Designing a minibinder for a DUF5335 family protein

The target is a DUF5335 family protein from an Acidobacteriota bacterium.

Target sequence: MNAPKRHGEWSKFLQFFTEQNRGRPTRLGVFERNGDSVIDYWIESGLVFIGVDIDPSTDSVTIQVLIGEMEHVVSEPQQIKFILSRSGDEDGIDITDSNGRTTVLRFEVAKTD

Starting binder sequence: MSSEELYDAIFRFVVRNYGKIPSDEDISREELRSILTAVLSVFDIDEEEKEEVIDYVVDRLFN

Co-folded model of the target and the binder:
Amino acid sequence: MNAPKRHGEWSKFLQFFTEQNRGRPTRLGVFERNGDSVIDYWIESGLVFIGVDIDPSTDSVTIQVLIGEMEHVVSEPQQIKFILSRSGDEDGIDITDSNGRTTVLRFEVAKTD
Amino acid sequence: MSSEELYDAIFRFVVRNYGKIPSDEDISREELRSILTAVLSVFDIDEEEKEEVIDYVVDRLFN
């Protein structure tokens, strides 16, 4: 699958994901594997999920993650993984960039009321 | 997750998003296939299996 088609599919997924999960309390972290070690940077927790989108129109492709009043930007995303439970719960997403750094978004409570 | 578990998880995901088993008045087959294609683009499975999952979910939902 070539990059422009993949980014179109990602845009549709991210729009759908945003609409389904807006308002959920969310934890965001960034993890990087460096050889045998993992470097982890937890950024925020307990913030309201606003959205996630892909912007292919810039000089390089970026994904913007918005939680609360914070914007986290992933440059040159290479992979998105949808974390879907066996019961169909949307647990979150992982976004891996070209440097192997992974942004981990997880919802802190189940979606069902 | 096994292939069969994925098929069922995706089906349940669709049902949860509509809060019910949606009818053809809620979403067309083509629109559902489009959404499922986008969703499956973020799973690490080959194109043949993606199509099998889509066919399974669409057929189960509307048949």

All structures and binding effects here are computed, not measured, and may be mistaken.

1. What happens when the binder takes glutamine in place of Phe13, lysine in place of Asn17, leucine in place of Ile35 and isoleucine in place of Val39? The originals all touch the target's Phe16 or Phe82. The modelled interface improves, and all four mutations are kept. Lys17 forms a salt bridge with target Glu19 and Ile39 spans both phenylalanines; either may help.

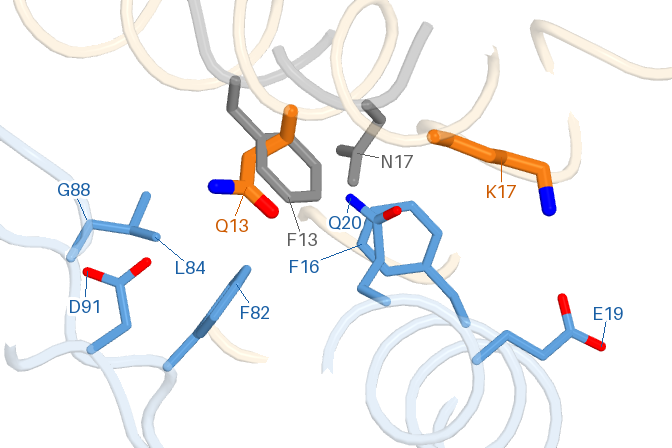
Binder Gln13 and Lys17 near target Phe16, Glu19 and Gln20, with old side chains gray, new ones orange and target residues blue. The close-ups each come from a single predicted structure, whose polar contacts are dashed; some don't hold up in repeat predictions, and the text doesn't count them.

2. Binder Lys17 pairs with target Glu19, Ala38 touches Glu9 and Lys12, and Ile39 and Val42 meet Phe82. How do tyrosine, glycine, threonine and isoleucine fare in their respective places? The calculation strongly disfavors them. No reliable binding arrangement emerges, so contacts cannot explain the result.

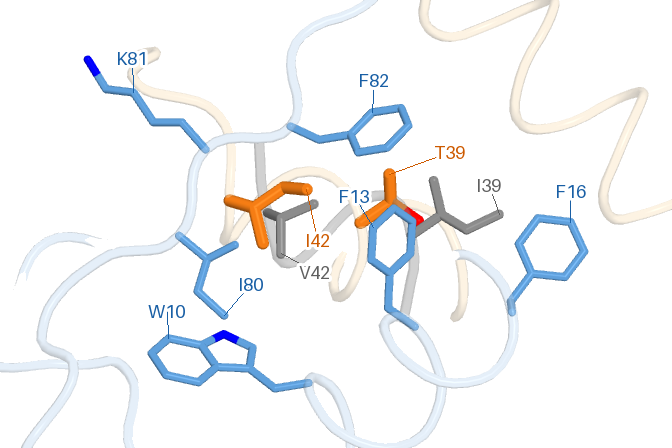
Binder Ile42 and Thr39 with target Phe13, Phe16 and Phe82.

3. What about isoleucine in place of the binder's Val14, which has no lasting contact, and threonine in place of Val42, which lies against target Phe13, Ile80 and Phe82? This candidate is favored and becomes the best design so far. Ile14 stays off the interface, while Thr42 adds contact with target Lys81 and a backbone hydrogen bond to Phe82. That bond may help, but the starting valine made it too.

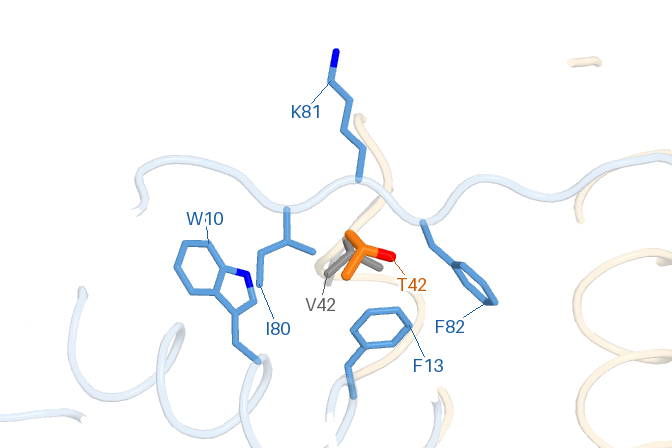
Binder Thr42 beside target Ile80, Lys81 and Phe82.

4. Binder Gln13, Thr42 and Phe43 all touch target Phe82, among other residues. What follows from methionine, valine and isoleucine in their respective places? The change is predicted to be advantageous, and all three carry forward. Met13 reaches target Phe16, Phe82, Leu84 and Glu90, Val42 keeps the backbone bond, and Ile43 touches only Phe82. Flexible, nonpolar methionine plausibly suits this hydrophobic patch better than an amide does.

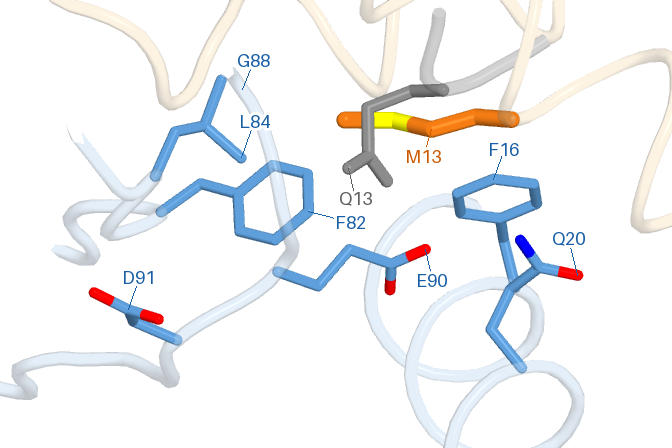
Binder Met13 among target Phe16, Phe82, Leu84 and Glu90.

5. How does the binder fare with arginine in place of Ala9, which touches target Gly88, and glutamine in place of Met13, which covers the hydrophobic patch? The modelled interface deteriorates. Arg9 bonds to the backbone of target Ser85 and pairs with Asp91, but Gln13 touches only Phe16. The new polar contacts apparently cannot repay the lost packing.

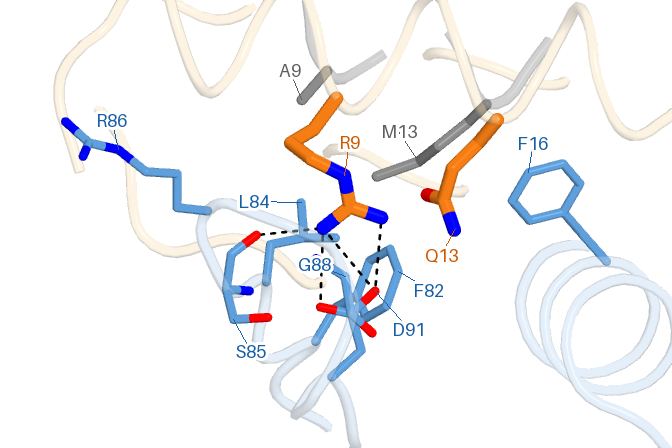
Binder Gln13 and Arg9 near target Phe16, Ser85 and Asp91.

6. Binder Arg12 bonds to the backbone of target Ser87, Met13 covers the patch, and Ala38 meets Glu9, Lys12 and Phe13. What if they become lysine, leucine and tyrosine, respectively? The prediction is much poorer. Binder Lys12 loses the bond, Leu13 misses target Gln20 and Glu90, and Tyr38 leaves target Phe13, perhaps because its ring is too bulky.

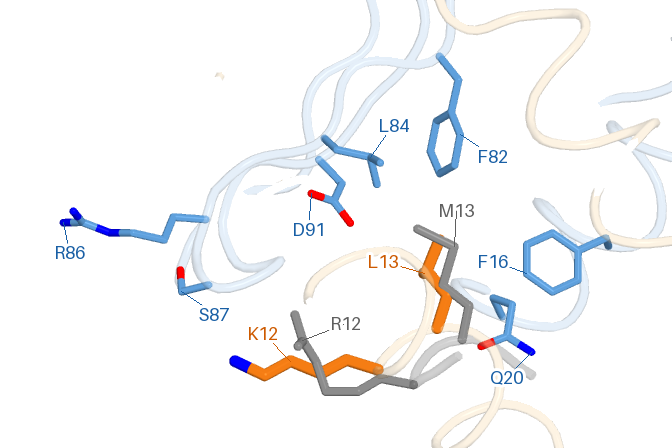
Binder Leu13 and Lys12 near target Leu84, Arg86 and Ser87.

7. What comes of glutamate in place of binder Asp8, which has no stable contact, with glutamine in place of Met13 on the patch? The pair is predicted to be very damaging. Glu8 finds no partner, and Gln13 hydrogen-bonds to target Gln20 but loses Phe82 and Glu90, which is the likelier cost.

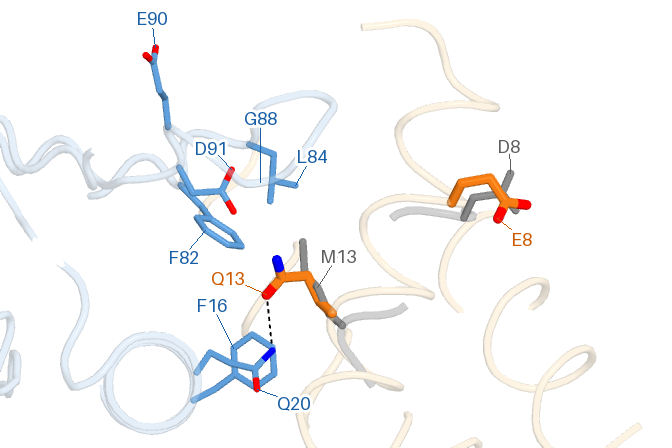
Binder mutations to Gln13 and Glu8, with target Phe16, Gln20 and Phe82.

8. Binder Ser34 hydrogen-bonds to target Lys12. How does glutamate do there, alongside arginine in place of Ala9, by target Gly88, and glutamine in place of Met13, on the patch? The calculation disfavors the combination. Glu34 forms a salt bridge with target Lys12 and Arg9 another with Asp91, yet Gln13 retains only Phe16. Charge pairs again seem a poor substitute for packing.

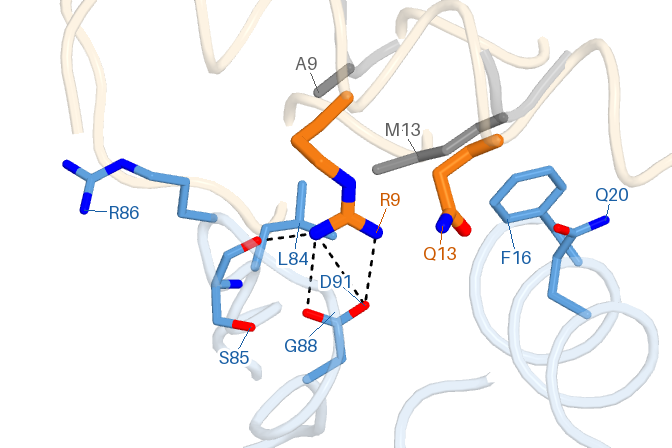
Binder Gln13 and Arg9 near target Phe16, Ser85 and Asp91.

9. In the binder, Met1 grazes the target's Arg86 loop, Leu35 meets Phe16, Thr37 skims Glu9 and Ile43 touches Phe82. What do arginine, tryptophan, isoleucine and valine do in their respective places? The modelled interface deteriorates sharply. Arg1 has no lasting contact, Ile37 and Val43 keep the same partners, and Trp35 adds target Lys12 and Gln15. Tryptophan may crowd the site, but the contacts offer no clear explanation.

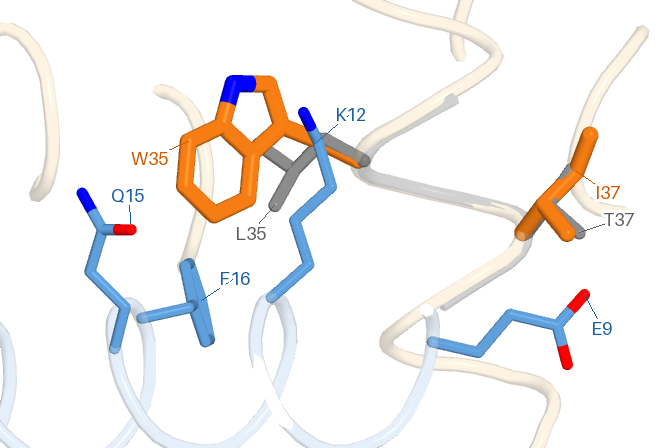
Binder Trp35 and Ile37 near target Glu9, Lys12, Gln15 and Phe16.

10. Suppose the binder has isoleucine in place of Leu6, which brushes target Leu84, arginine in place of Ala9, by Gly88, and glutamine in place of Met13, on the patch: what then? This is strongly disfavored. Arg9 reaches target Leu84, Ser85 and Asp91, but Gln13 meets only Phe16 and Ile6 loses contact. Ile6 alone separates this from candidate 5, so it may deepen the loss.

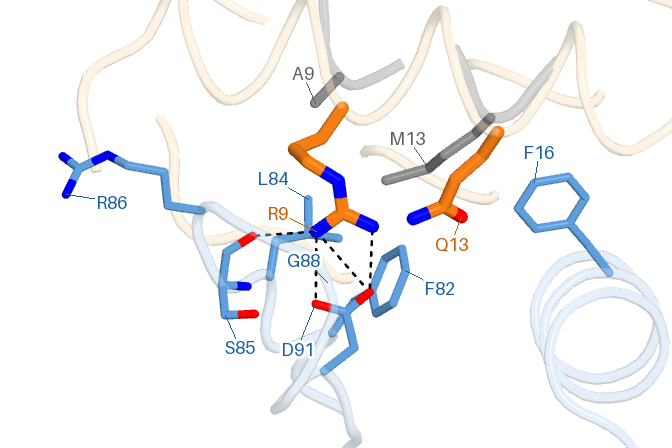
Binder Gln13 and Arg9 near target Phe16, Leu84 and Asp91.

11. Binder Arg16 forms salt bridges with target Glu90 and Asp113. What is the effect of lysine there, with glutamine in place of Met13 on the patch? The calculation finds it highly damaging. Gln13 keeps much of the packing, but Lys16 loses both bridges and sits near target Gln20 and the like-charged Arg24. Arginine's broad charged tip may be better at joining two acids.

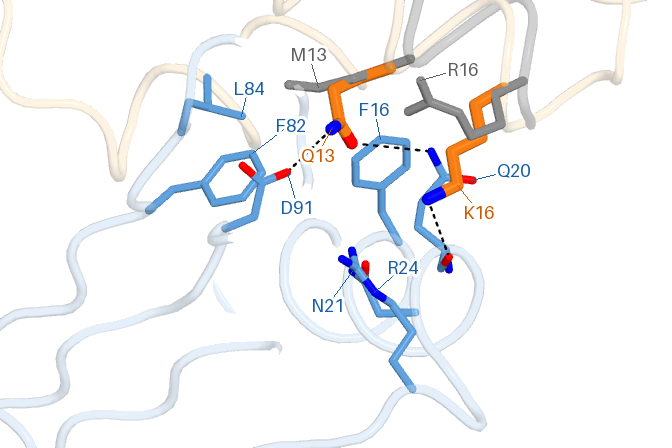
Binder Gln13 and Lys16 near target Gln20, Arg24 and Phe82.

12. Binder Met13, Leu35 and Ile39 share target Phe16, while Arg16 pairs with Glu90 and Asp113. How about isoleucine in place of Met13, glycine in place of Arg16, tyrosine in place of Leu35 and phenylalanine in place of Ile39? Predicted binding falls steeply. Gly16 cannot form salt bridges, Tyr35 leaves target Phe16, and binder positions 13, 39 and 43 all lose Phe82. These losses probably add up.

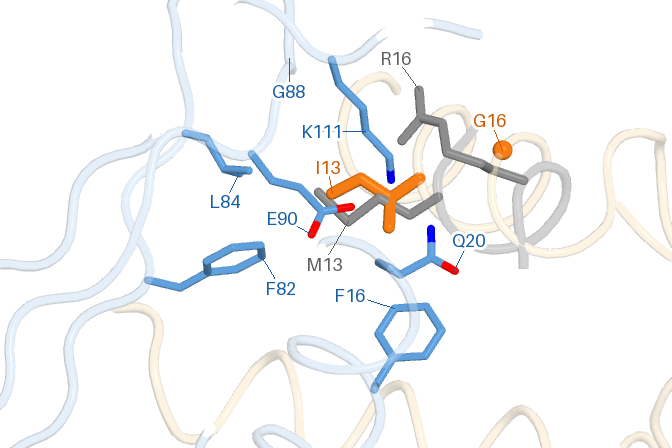
Binder Ile13 and Gly16 near target Phe16, Gln20 and Glu90.

13. What results from leucine in place of binder Ser34, which bonds to target Lys12, and valine in place of Ala38, which meets Glu9, Lys12 and Phe13? The modelled interface is much worse. Leu34 cannot make that hydrogen bond, and Val38 loses target Glu9. A branched side chain may fit poorly so close to the target helix.

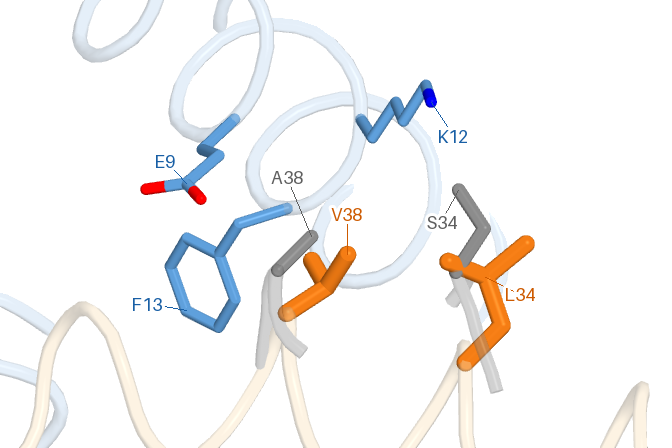
Binder Val38 and Leu34 near target Glu9, Lys12 and Phe13.

14. How does the binder do with just glutamine in place of Met13, on the patch, and glutamate in place of Ser34, the partner of target Lys12? The calculation weighs heavily against it. Gln13 bonds to target Gln20 and Asp91 but loses Phe82, and Glu34 scarcely reaches Lys12. Candidate 8 differs only by Arg9 and suffers less, suggesting that arginine partly compensates.

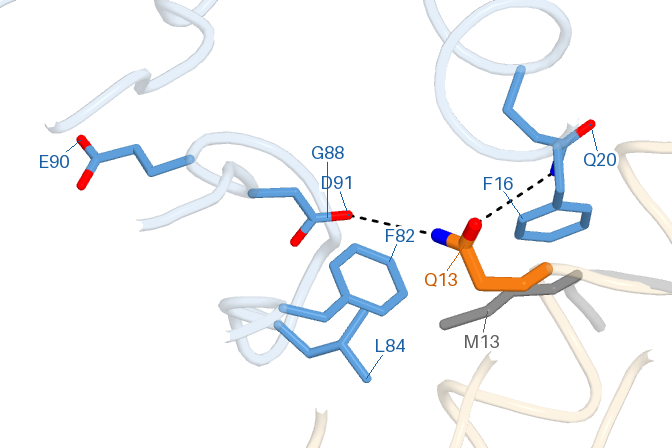
Binder Gln13 near target Phe16, Gln20, Leu84 and Asp91.

15. What does valine in place of binder Ile43, which touches target Phe82, do together with arginine in place of Ala9, by Gly88, and glutamine in place of Met13, on the patch? The set is predicted to be damaging. Val43 keeps target Phe82 and Arg9 pairs with Asp91, but Gln13 holds only Phe16. The resemblance to candidate 5 suggests that valine matters little here.

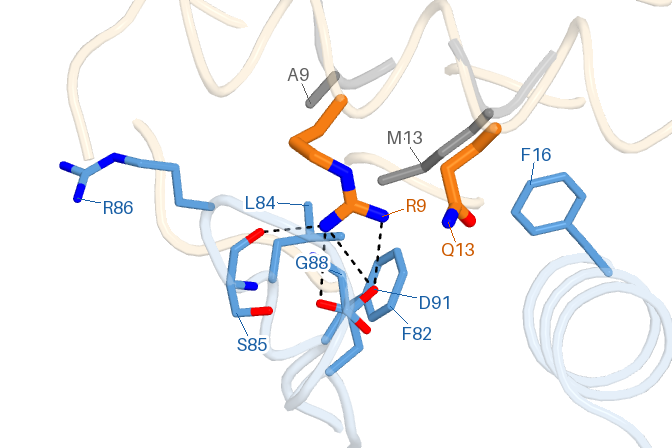
Binder Gln13 and Arg9 near target Phe16, Phe82 and Asp91.

16. Binder Ala9 touches target Gly88, Lys17 pairs with Glu19, Thr37 skims Glu9, and Val42 meets Phe13, Ile80 and Phe82. What if proline, glutamine, lysine and leucine take their respective places? The modelled interface deteriorates markedly. Gln17 trades the salt bridge for hydrogen bonds, Lys37 finds no partner, and Leu42 keeps its backbone bond but stops packing against target Phe82. Pro9 touches target Leu84, though it may also distort the binder's first helix.

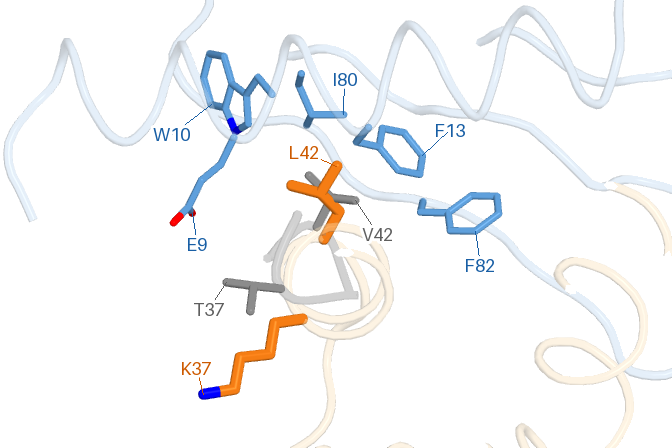
Binder Leu42 and Lys37 near target Glu9, Phe13, Ile80 and Phe82.

17. Binder Leu6 brushes target Leu84, Ala9 touches Gly88, Met13 covers the patch and Ser34 bonds to Lys12. How do isoleucine, arginine, leucine and glutamate fare in their respective places? This candidate is disfavored. Arg9 pairs with target Asp91, but Ile6 loses contact and Glu34 hardly meets Lys12. Leu13 keeps target Phe16 and Phe82 while missing Leu84 and Glu90, perhaps for lack of methionine's reach.

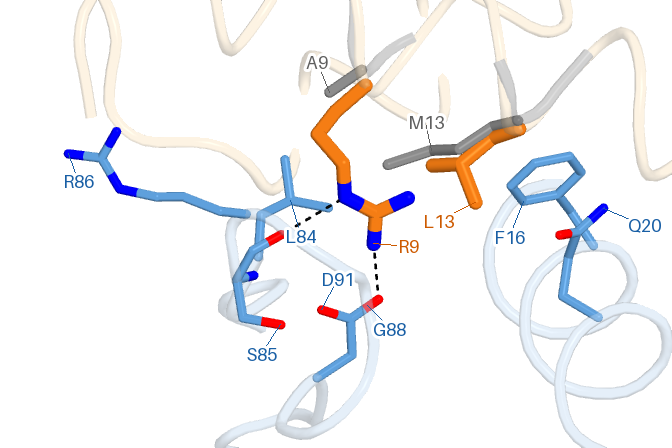
Binder Leu13 and Arg9 near target Phe16, Gln20 and Asp91.

The best design overall is candidate 4, predicted to be far better than the start, with a confidently modelled interface. Its changes from the starting binder are Met13, Ile14, Lys17, Leu35, Ile39 and Ile43.

Final binder sequence: MSSEELYDAIFRMIVRKYGKIPSDEDISREELRSLLTAILSVIDIDEEEKEEVIDYVVDRLFN

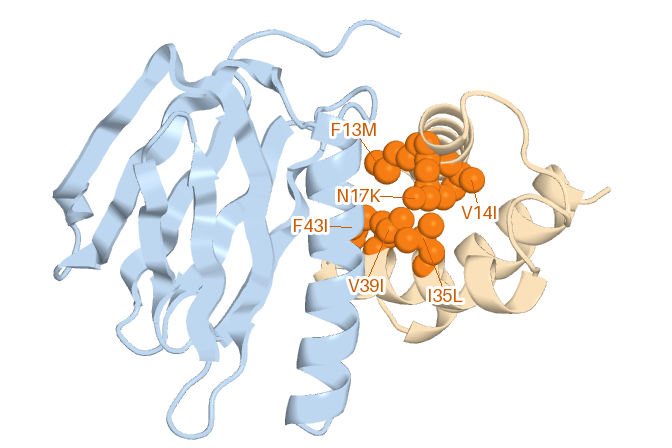
The final complex, with the target pale blue, the binder pale orange and side chains that differ from the start as orange spheres.

The predictions favor nonpolar coverage of the target's Phe13, Phe16, Ile80, Phe82 and Leu84. On the binder, that means flexible methionine at 13, medium aliphatic side chains at 35, 39 and 43, and a compact residue at 42 whose backbone bonds to target Phe82. Around this core, they favor binder Arg16 against target Glu90 and Asp113, Lys17 against Glu19, Arg12 by the Ser87 backbone, and small Ser34 and Ala38 beside the target helix.

They disfavor designs with bulky aromatics at binder positions 35, 38 or 39, and designs that give up Met13's packing for extra polar contacts. Because every candidate combines mutations, these preferences for individual positions remain inferences.